# A nanobody against a Sphaerisporangium monooxygenase family protein

The target is an antibiotic biosynthesis monooxygenase family protein from Sphaerisporangium, possibly a single domain of it. The site is a largely helical surface bordered by a short strand and the C-terminal tail. The binder is a 118-residue nanobody with three variable loops, CDR1 to CDR3.

Target sequence: MLAYINTFVIKGDDRVFEELMAAHEEYLRTQPGFGGFELNRSDTRPGEYVNIVQWSDEDSHARLRSTKTFQVQVTNMLGIADVSCSEVVVAGADADVQSSAQSV

Starting binder: QVKLEESGGGLVQAGGSLRLSCAASGSTSRLGLMGWFRQAPGKEREFVADIYLNGDLIYYADSVKGRFTIYRDNYKNTVYLQMNSLKPEDTAVYYCNALIIGTEEEYWGQGTQVTVSS

Co-folded model of the target and the binder:
């Protein structure tokens, strides 16, 4: 299980951003390999959000990225927000299962 | 309303390098995403790399990571694909693709042939 962590800094309207993210979540939940979605607003840094989305593996996320709907949604989000940080981490029990990465 | 012109394809020895260019013209103010796909004979068209023009978010296919670099000219509505360490398996017609912000409206170039000889 991989967690994709993105920090968004809003340069437009927070309400529009939250509506776009709600539609994005709805789409992501229909995609093979979806594992979970969180959107957290910073209490201390206005206009900053942390988005965490879980996927079963990199191939599932790669298939998502090639879809027209994903691309449309991301182009819209980048019109009103910047991504200030982007990370991918291994999450949960999947970190202890045989990895597809090269072993030593 | 958008026209894509590819250039930079050709014949190169394995291990060599090429740089592809895709210049967008016409109603380009609303372009949100530009990228590259390729198609080898008898194979399906496959994604290579793309760049989101508003935030420079970049994605690569696993098969080209570390060898290919996509980047843009901030002035010219031109996207480049630097292809290093080329392999015979990279032989294909390379197509430029562009997407209008917030829509499914997309444009394709005519394709440029890349041939990598062993």
């Amino acid at each position: 299980m991989l967690a994709y962590i993105n920090t968004f800094v809003i340069k437009g309207d927070d309400r529009v951003f939250e509506e776009l993210m709600a539609a994005h979540e709805e789409y992501l939940r229909t995609q093979p390999g979806f594992g979970g979605f969180e959107l957290n607003r910073s209490d201390t840094r206005p206009g900053e959000y942390v988005n965490i989305v879980q996927w079963s593996d990199e191939d599932s996320h790669a298939r998502l990225r090639s879809t027209k709907t994903f691309q449309v949604q991301v182009t819209n989000m980048l019109g009103i927000a910047d991504v200030s940080c982007s990370e991918v981490v291994v999450a949960g029990a999947d970190a202890d299962v045989q990895s597809s990465a090269q072993s030593v | 309303q958008v026209k894509l012109e590819e250039s930079g394809g050709g014949l190169v020895q394995a291990g060599g390098s090429l740089r592809l260019s895709c210049a967008a013209s016409g109603s380009t103010s609303r372009l949100g995403l530009m990228g590259w796909f390729r198609q080898a004979p008898g194979k399906e068209r496959e994604f290579v790399a793309d760049i989101y023009l508003n935030g420079d978010l970049i994605y690569y296919a696993d098969s080209v990571k570390g060898r290919f670099t996509i980047y843009r000219d901030n002035y010219k509505n031109t996207v480049y694909l630097q292809m290093n360490s080329l392999k015979p398996e990279d032989t294909a017609v390379y197509y430029c693709n562009a997407l209008i912000i917030g829509t499914e409206e997309e444009y394709w170039g005519q394709g440029t042939q890349v041939t990598v000889s062993s």

Structures here are modeled, so every binding effect is a prediction. Numbering runs sequentially along each chain, without an antibody scheme. Each round edits the binder's working design and is judged against it.

## CDR3 along the target helix

For leucine 99 to threonine with glutamate 104 to phenylalanine, predicted binding suffers greatly. Leu99 rests on target Gln71 and Val72, and Glu104 on target Lys68. The variant has no reliable placement, and either the lost hydrophobic bulk or the lost charge could be responsible.

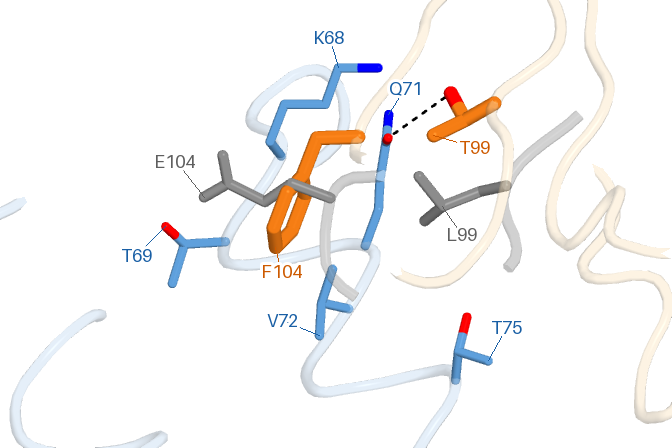
Leucine 99 to threonine and glutamate 104 to phenylalanine near target Lys68, Gln71 and Val72, with old side chains gray, new ones orange and target residues blue. Here and below, any dashes link polar atoms that lie close in one sampled model; the text goes by what most predictions agree on, which may be fewer bonds.

The next round changes isoleucine 101 to tyrosine, and predicted binding is impaired. The ring keeps target Thr75 and reaches Gly79, while binder Asn54 gains hydrogen bonds to target Ala81 and Asp82. But the binder shifts: Tyr52 leaves target Gln71 and Gly102 loses its backbone bond to target Thr75, perhaps outweighing the gains.

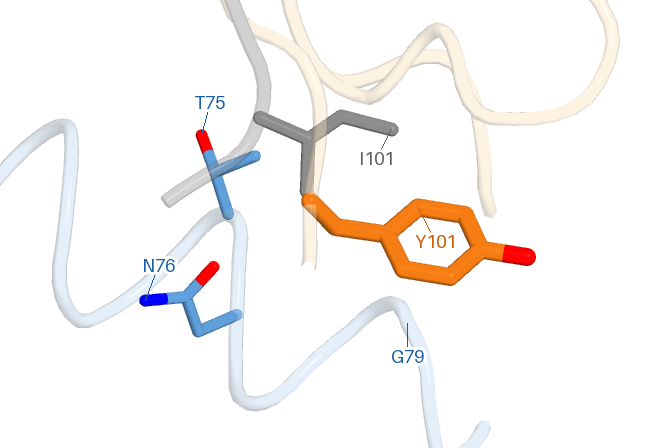
Isoleucine 101 to tyrosine near target Thr75 and Gly79.

## CDR2 and CDR1 facing Arg65 and Gln71 of the target

Following tyrosine 59 to asparagine, modeled binding is reduced. The CDR2 ring lies against target Arg65, and the smaller amide keeps that contact and adds a hydrogen bond. However, the binder moves, again losing Gly102's bond, so a local gain may cost something elsewhere.

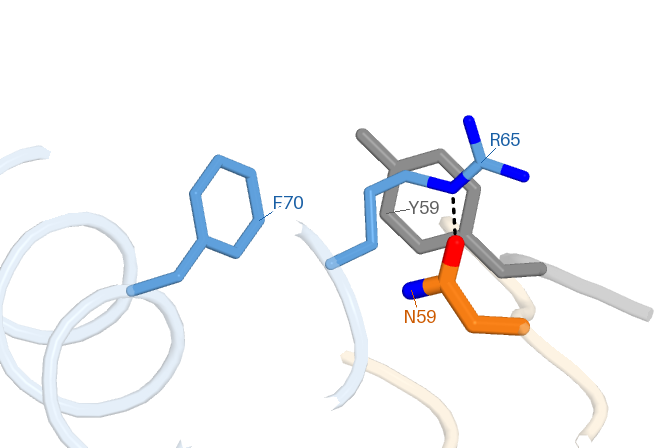
Tyrosine 59 to asparagine near target Arg65 and Phe70.

With leucine 33 to proline, the predicted complex weakens sharply. Leu33, in CDR1, leans on target Gln71, whereas the variant finds no trustworthy pose. Proline has less reach and restricts the backbone, and either could matter.

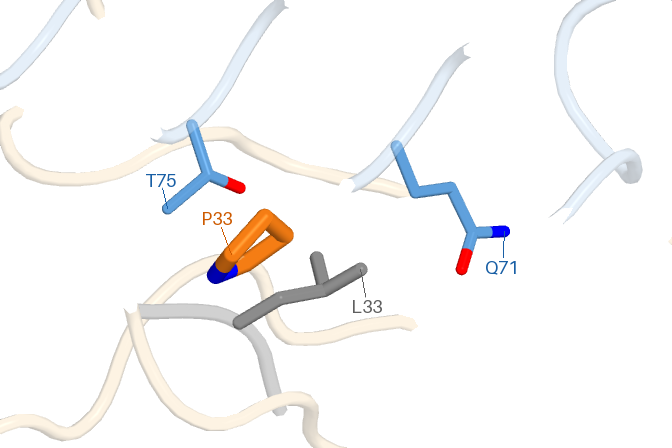
Leucine 33 to proline near target Gln71 and Thr75.

## CDR2 over the helix face

Tyrosine 52 to valine is a large predicted step back from the working design. Tyr52 spans target Gln71, Val74, Thr75 and Leu78. Valine is probably too short to cover that patch, and the variant cannot be placed with confidence.

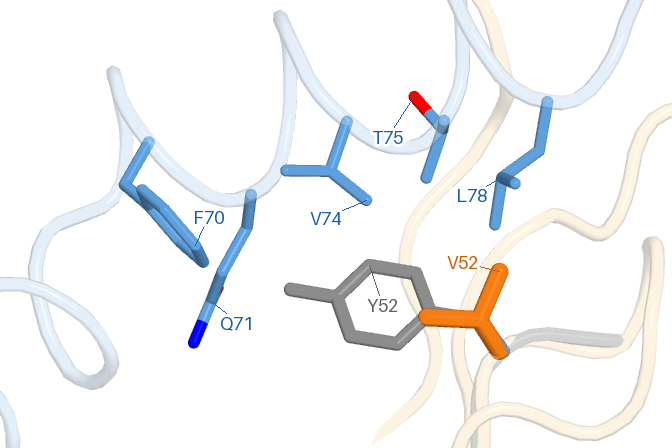
Tyrosine 52 to valine, overlaid on the earlier pose, near target Gln71, Val74, Thr75 and Leu78.

The tyrosine 52 to histidine variant has a far lower estimated affinity. Histidine offers the same patch a smaller, more polar ring, yet no dependable pose emerges. Being aromatic is apparently insufficient.

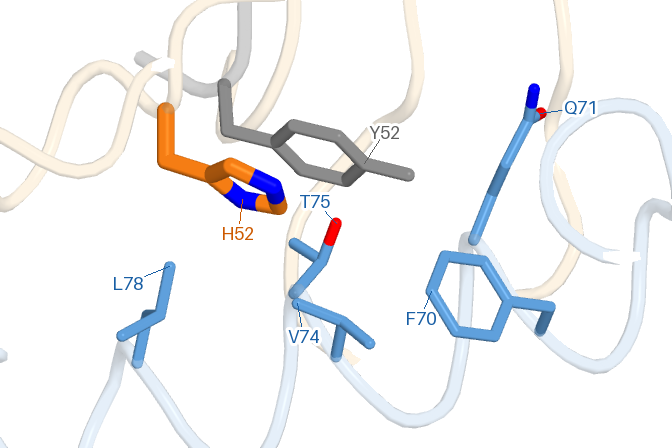
Tyrosine 52 to histidine near target Gln71, Val74, Thr75 and Leu78.

As for tyrosine 52 to phenylalanine, predicted binding suffers badly. Only the hydroxyl is removed, but the pose becomes uncertain. Tyr52 shows no hydrogen bond to the target, so the contacts leave this unexplained.

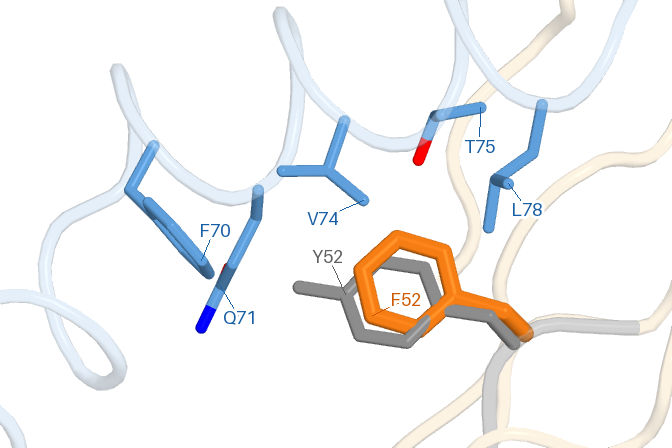
Tyrosine 52 to phenylalanine near target Gln71, Val74, Thr75 and Leu78.

The binder next takes glycine 32 to phenylalanine with tyrosine 52 to arginine, and a severe impairment is predicted. Gly32 only grazes target Thr75. Bulk there, or charge over the largely nonpolar patch beneath Tyr52, might explain why no convincing pose remains.

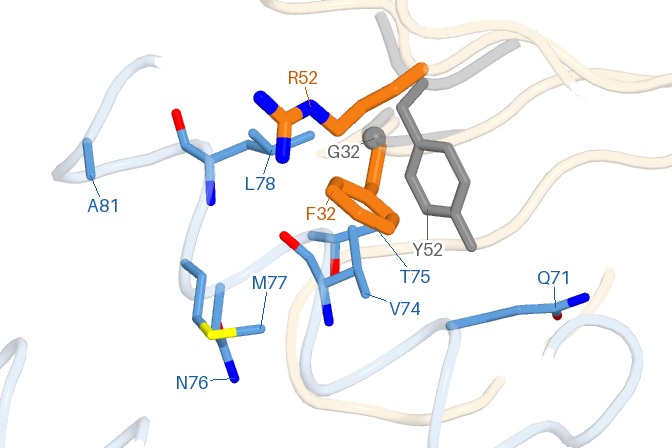
Glycine 32 to phenylalanine and tyrosine 52 to arginine, overlaid on the earlier pose, near target Gln71, Thr75 and Leu78.

## CDR3 and CDR1 around the middle of the helix

Following isoleucine 101 to leucine with threonine 103 to arginine, predicted binding is greatly reduced. Leucine still meets target Thr75, while arginine makes no consistent contact where threonine brushed target Val72. Gly102's backbone bond disappears, but these modest changes hardly explain so large a drop.

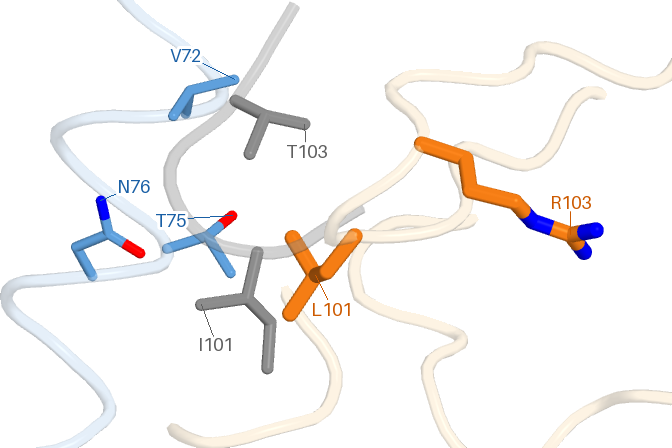
Isoleucine 101 to leucine and threonine 103 to arginine near target Val72, Thr75 and Asn76.

With glycine 32 to glutamine and leucine 99 to methionine, the complex is predicted to hold about as before. Gln32 merely skims target Thr75, and Met99 largely withdraws from target Gln71 and Val72. The binder shifts and Ile101 covers those residues instead, while a new salt bridge from binder Lys65 to target Glu87 may offset the lost one from binder Glu106 to target Lys68. The edits are not kept.

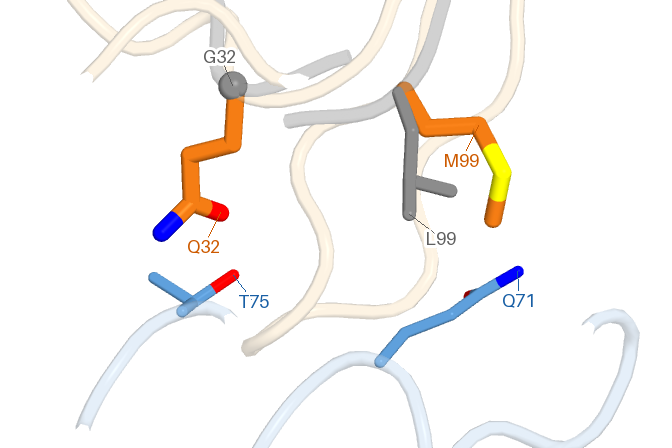
Glycine 32 to glutamine and leucine 99 to methionine near target Gln71 and Thr75, with the old binder overlaid on the new pose.

Leucine 33 to tyrosine with glutamate 106 to tryptophan is a predicted improvement on the working design. Tyr33 keeps the contact with target Gln71, adds a hydrogen bond to it and extends to Thr75. Trp106 lies against target Lys68, giving up the salt bridge. This round cannot divide the credit, and both edits carry forward.

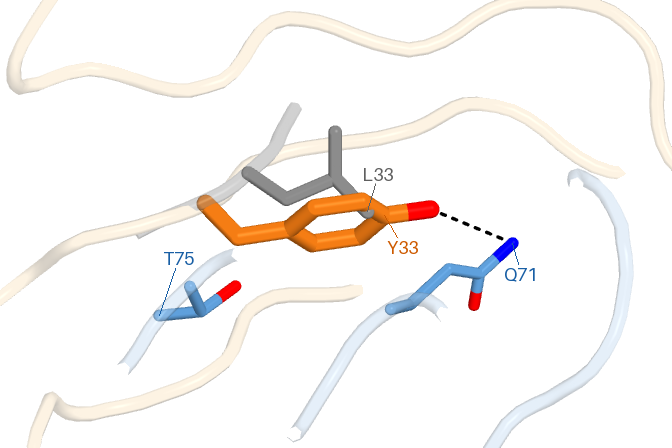
Leucine 33 to tyrosine near target Gln71 and Thr75.

The variant with tyrosine 52 to serine and leucine 99 to isoleucine has a much lower estimated affinity. Serine cannot span Tyr52's patch, and isoleucine reshapes a side chain now touching target Gln71, Val72 and Thr75. No credible pose results, and earlier rounds make position 52 the likelier cause.

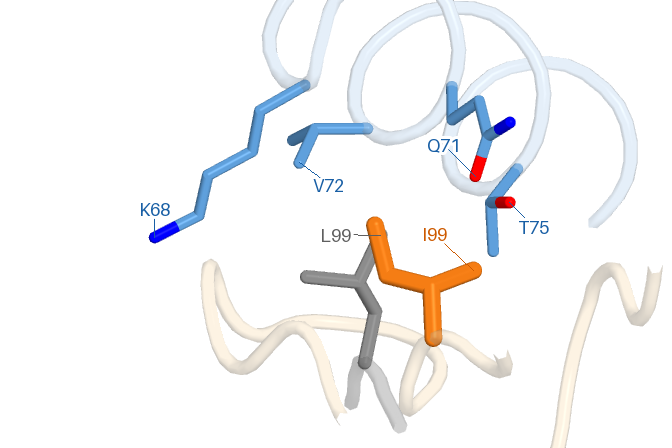
Leucine 99 to isoleucine near target Gln71, Val72 and Thr75.

## CDR3 and the end of the helix

For isoleucine 101 to tyrosine with tryptophan 106 to glutamate, predicted binding improves, and both edits are kept. Tyr101 adds target Thr75 to the Gly79 contact, and Glu106 restores the salt bridge to target Lys68. Binder Asn97 also bonds to that lysine, and Asn54 to target Ala81 and Asp82.

This design differs from the second round's weaker variant only by having Tyr33. That isolates Tyr33 as helpful alongside Tyr101, perhaps because it anchors the binder at target Gln71.

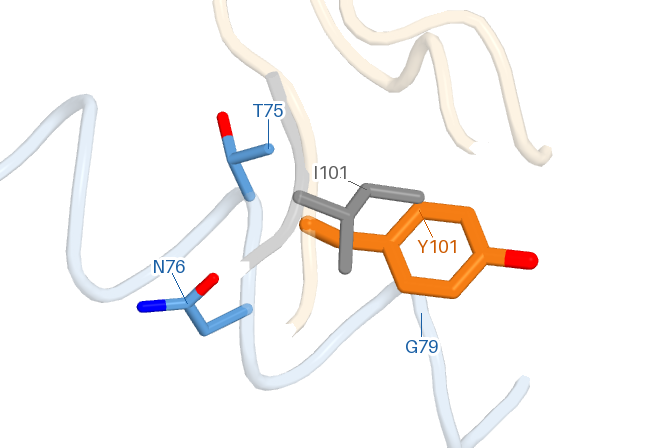
Isoleucine 101 to tyrosine near target Thr75, Asn76 and Gly79.

The binder then takes isoleucine 100 to valine with glycine 102 to leucine, with no net effect predicted. Position 100 stays marginal. Leu102 retains the backbone bond, now to target Asn76, and reaches target Leu20 and Ile80, but Asn54 loses its bonds to target Leu78, Ala81 and Asp82. Neither edit is kept.

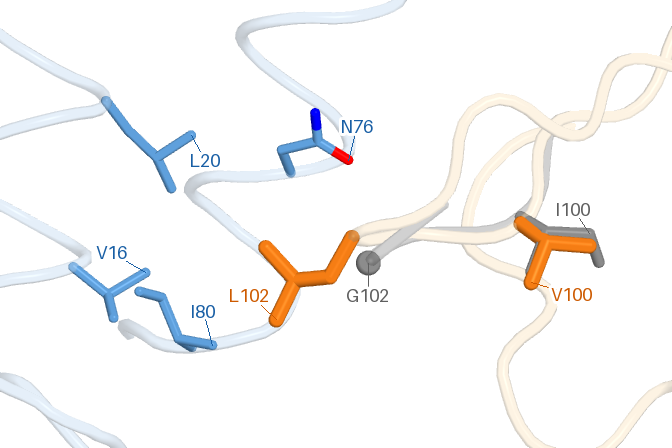
Isoleucine 100 to valine and glycine 102 to leucine near target Leu20, Asn76 and Ile80.

Following glycine 102 to leucine alone, modeled binding is essentially unaltered. Leucine nestles against target Asn76 and Ile80, and the same Asn54 bonds vanish. Hydrophobic contact seems to be traded for polar contact, with the earlier valine mattering little. Gly102 stays.

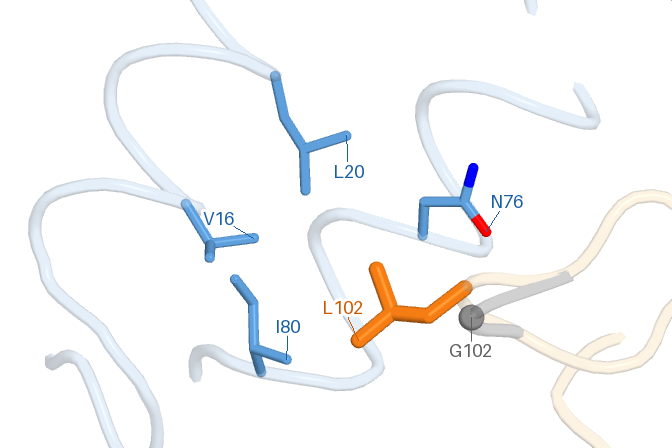
Glycine 102 to leucine near target Asn76 and Ile80.

## CDR2 and the target residues flanking it

With tyrosine 52 to isoleucine and glutamate 106 to serine, the predicted complex weakens greatly. The pair removes both the ring over the helix and the charge that meets target Lys68. The pose is unresolved, and the blame cannot be divided.

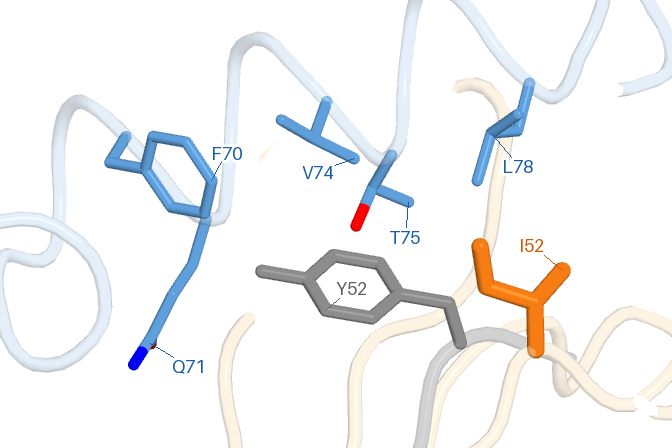
Tyrosine 52 to isoleucine near target Gln71, Val74, Thr75 and Leu78.

Tyrosine 52 to glutamine is a predicted regression from the working design. Glutamine holds a defined pose, touching target Val74, Thr75 and Leu78 and hydrogen bonding to Thr75. It misses target Gln71, however, and Asn54's bonds are lost, which a new salt bridge from binder Asp50 to target Arg65 apparently cannot repay.

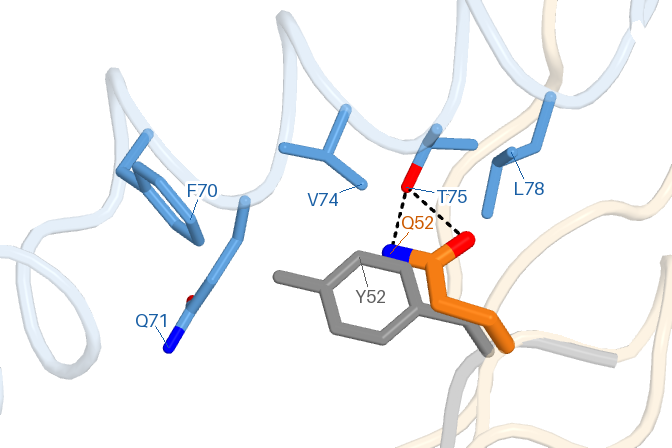
Tyrosine 52 to glutamine near target Gln71, Val74, Thr75 and Leu78.

The leucine 57 to isoleucine variant has a higher estimated affinity and becomes the working design. Leu57 scarcely meets target Leu78, whereas Ile57 sits against Ser103 in the target's tail. Branching nearer the backbone may fit this edge better.

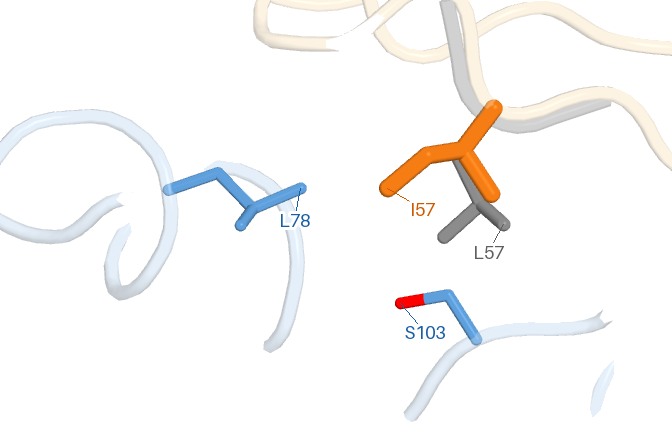
Leucine 57 to isoleucine near target Leu78 and Ser103.

As for tyrosine 33 to aspartate with glutamate 106 to aspartate, predicted binding suffers heavily. Asp33 lacks the ring that covers target Gln71 and Thr75, and Asp106 has less reach toward target Lys68. Either might account for the lack of a reliable pose.

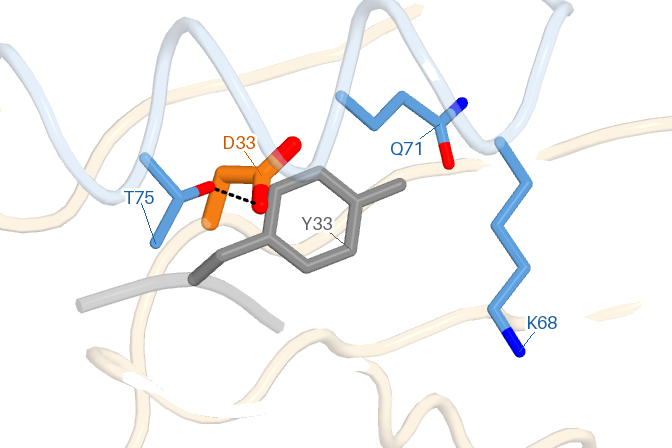
Tyrosine 33 to aspartate near target Lys68, Gln71 and Thr75.

## The whole interface

The best design carries leucine 33 to tyrosine, leucine 57 to isoleucine and isoleucine 101 to tyrosine. Its interface is confidently modeled, and its predicted binding is far better than the starting binder's.

Final binder: QVKLEESGGGLVQAGGSLRLSCAASGSTSRLGYMGWFRQAPGKEREFVADIYLNGDIIYYADSVKGRFTIYRDNYKNTVYLQMNSLKPEDTAVYYCNALIYGTEEEYWGQGTQVTVSS

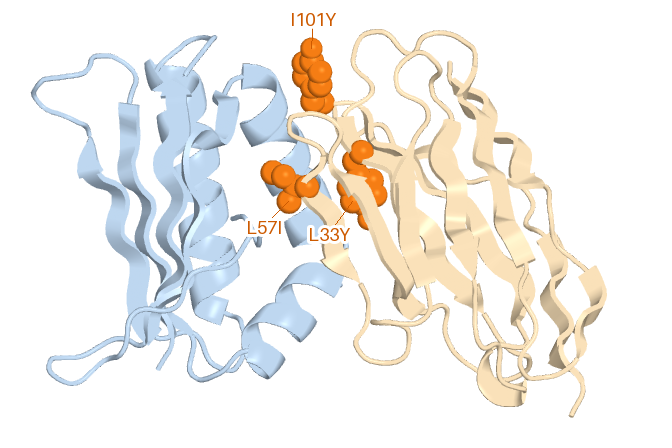
The final complex, with the target pale blue, the binder pale orange and side chains that differ from the start as orange spheres.

The predictions favor broad coverage of the target helix from Gln71 to Gly79. Binder Tyr52 is central, since every variant replacing it fares worse. Tyr33 supplies a ring and a hydrogen bond at target Gln71, with hydrophobic Leu99 alongside, and Tyr101 is favored only in designs that also have Tyr33.

At the edges, the favored design pairs acidic Glu106 with target Lys68, polar Asn54 with target Asp82 and the nearby backbone, aromatic Tyr59 with target Arg65, and branched Ile57 with target Ser103. The predictions argue against replacing Tyr52, putting proline at 33 or shrinking Tyr59 to asparagine. They also discourage chasing a new contact that costs existing ones elsewhere.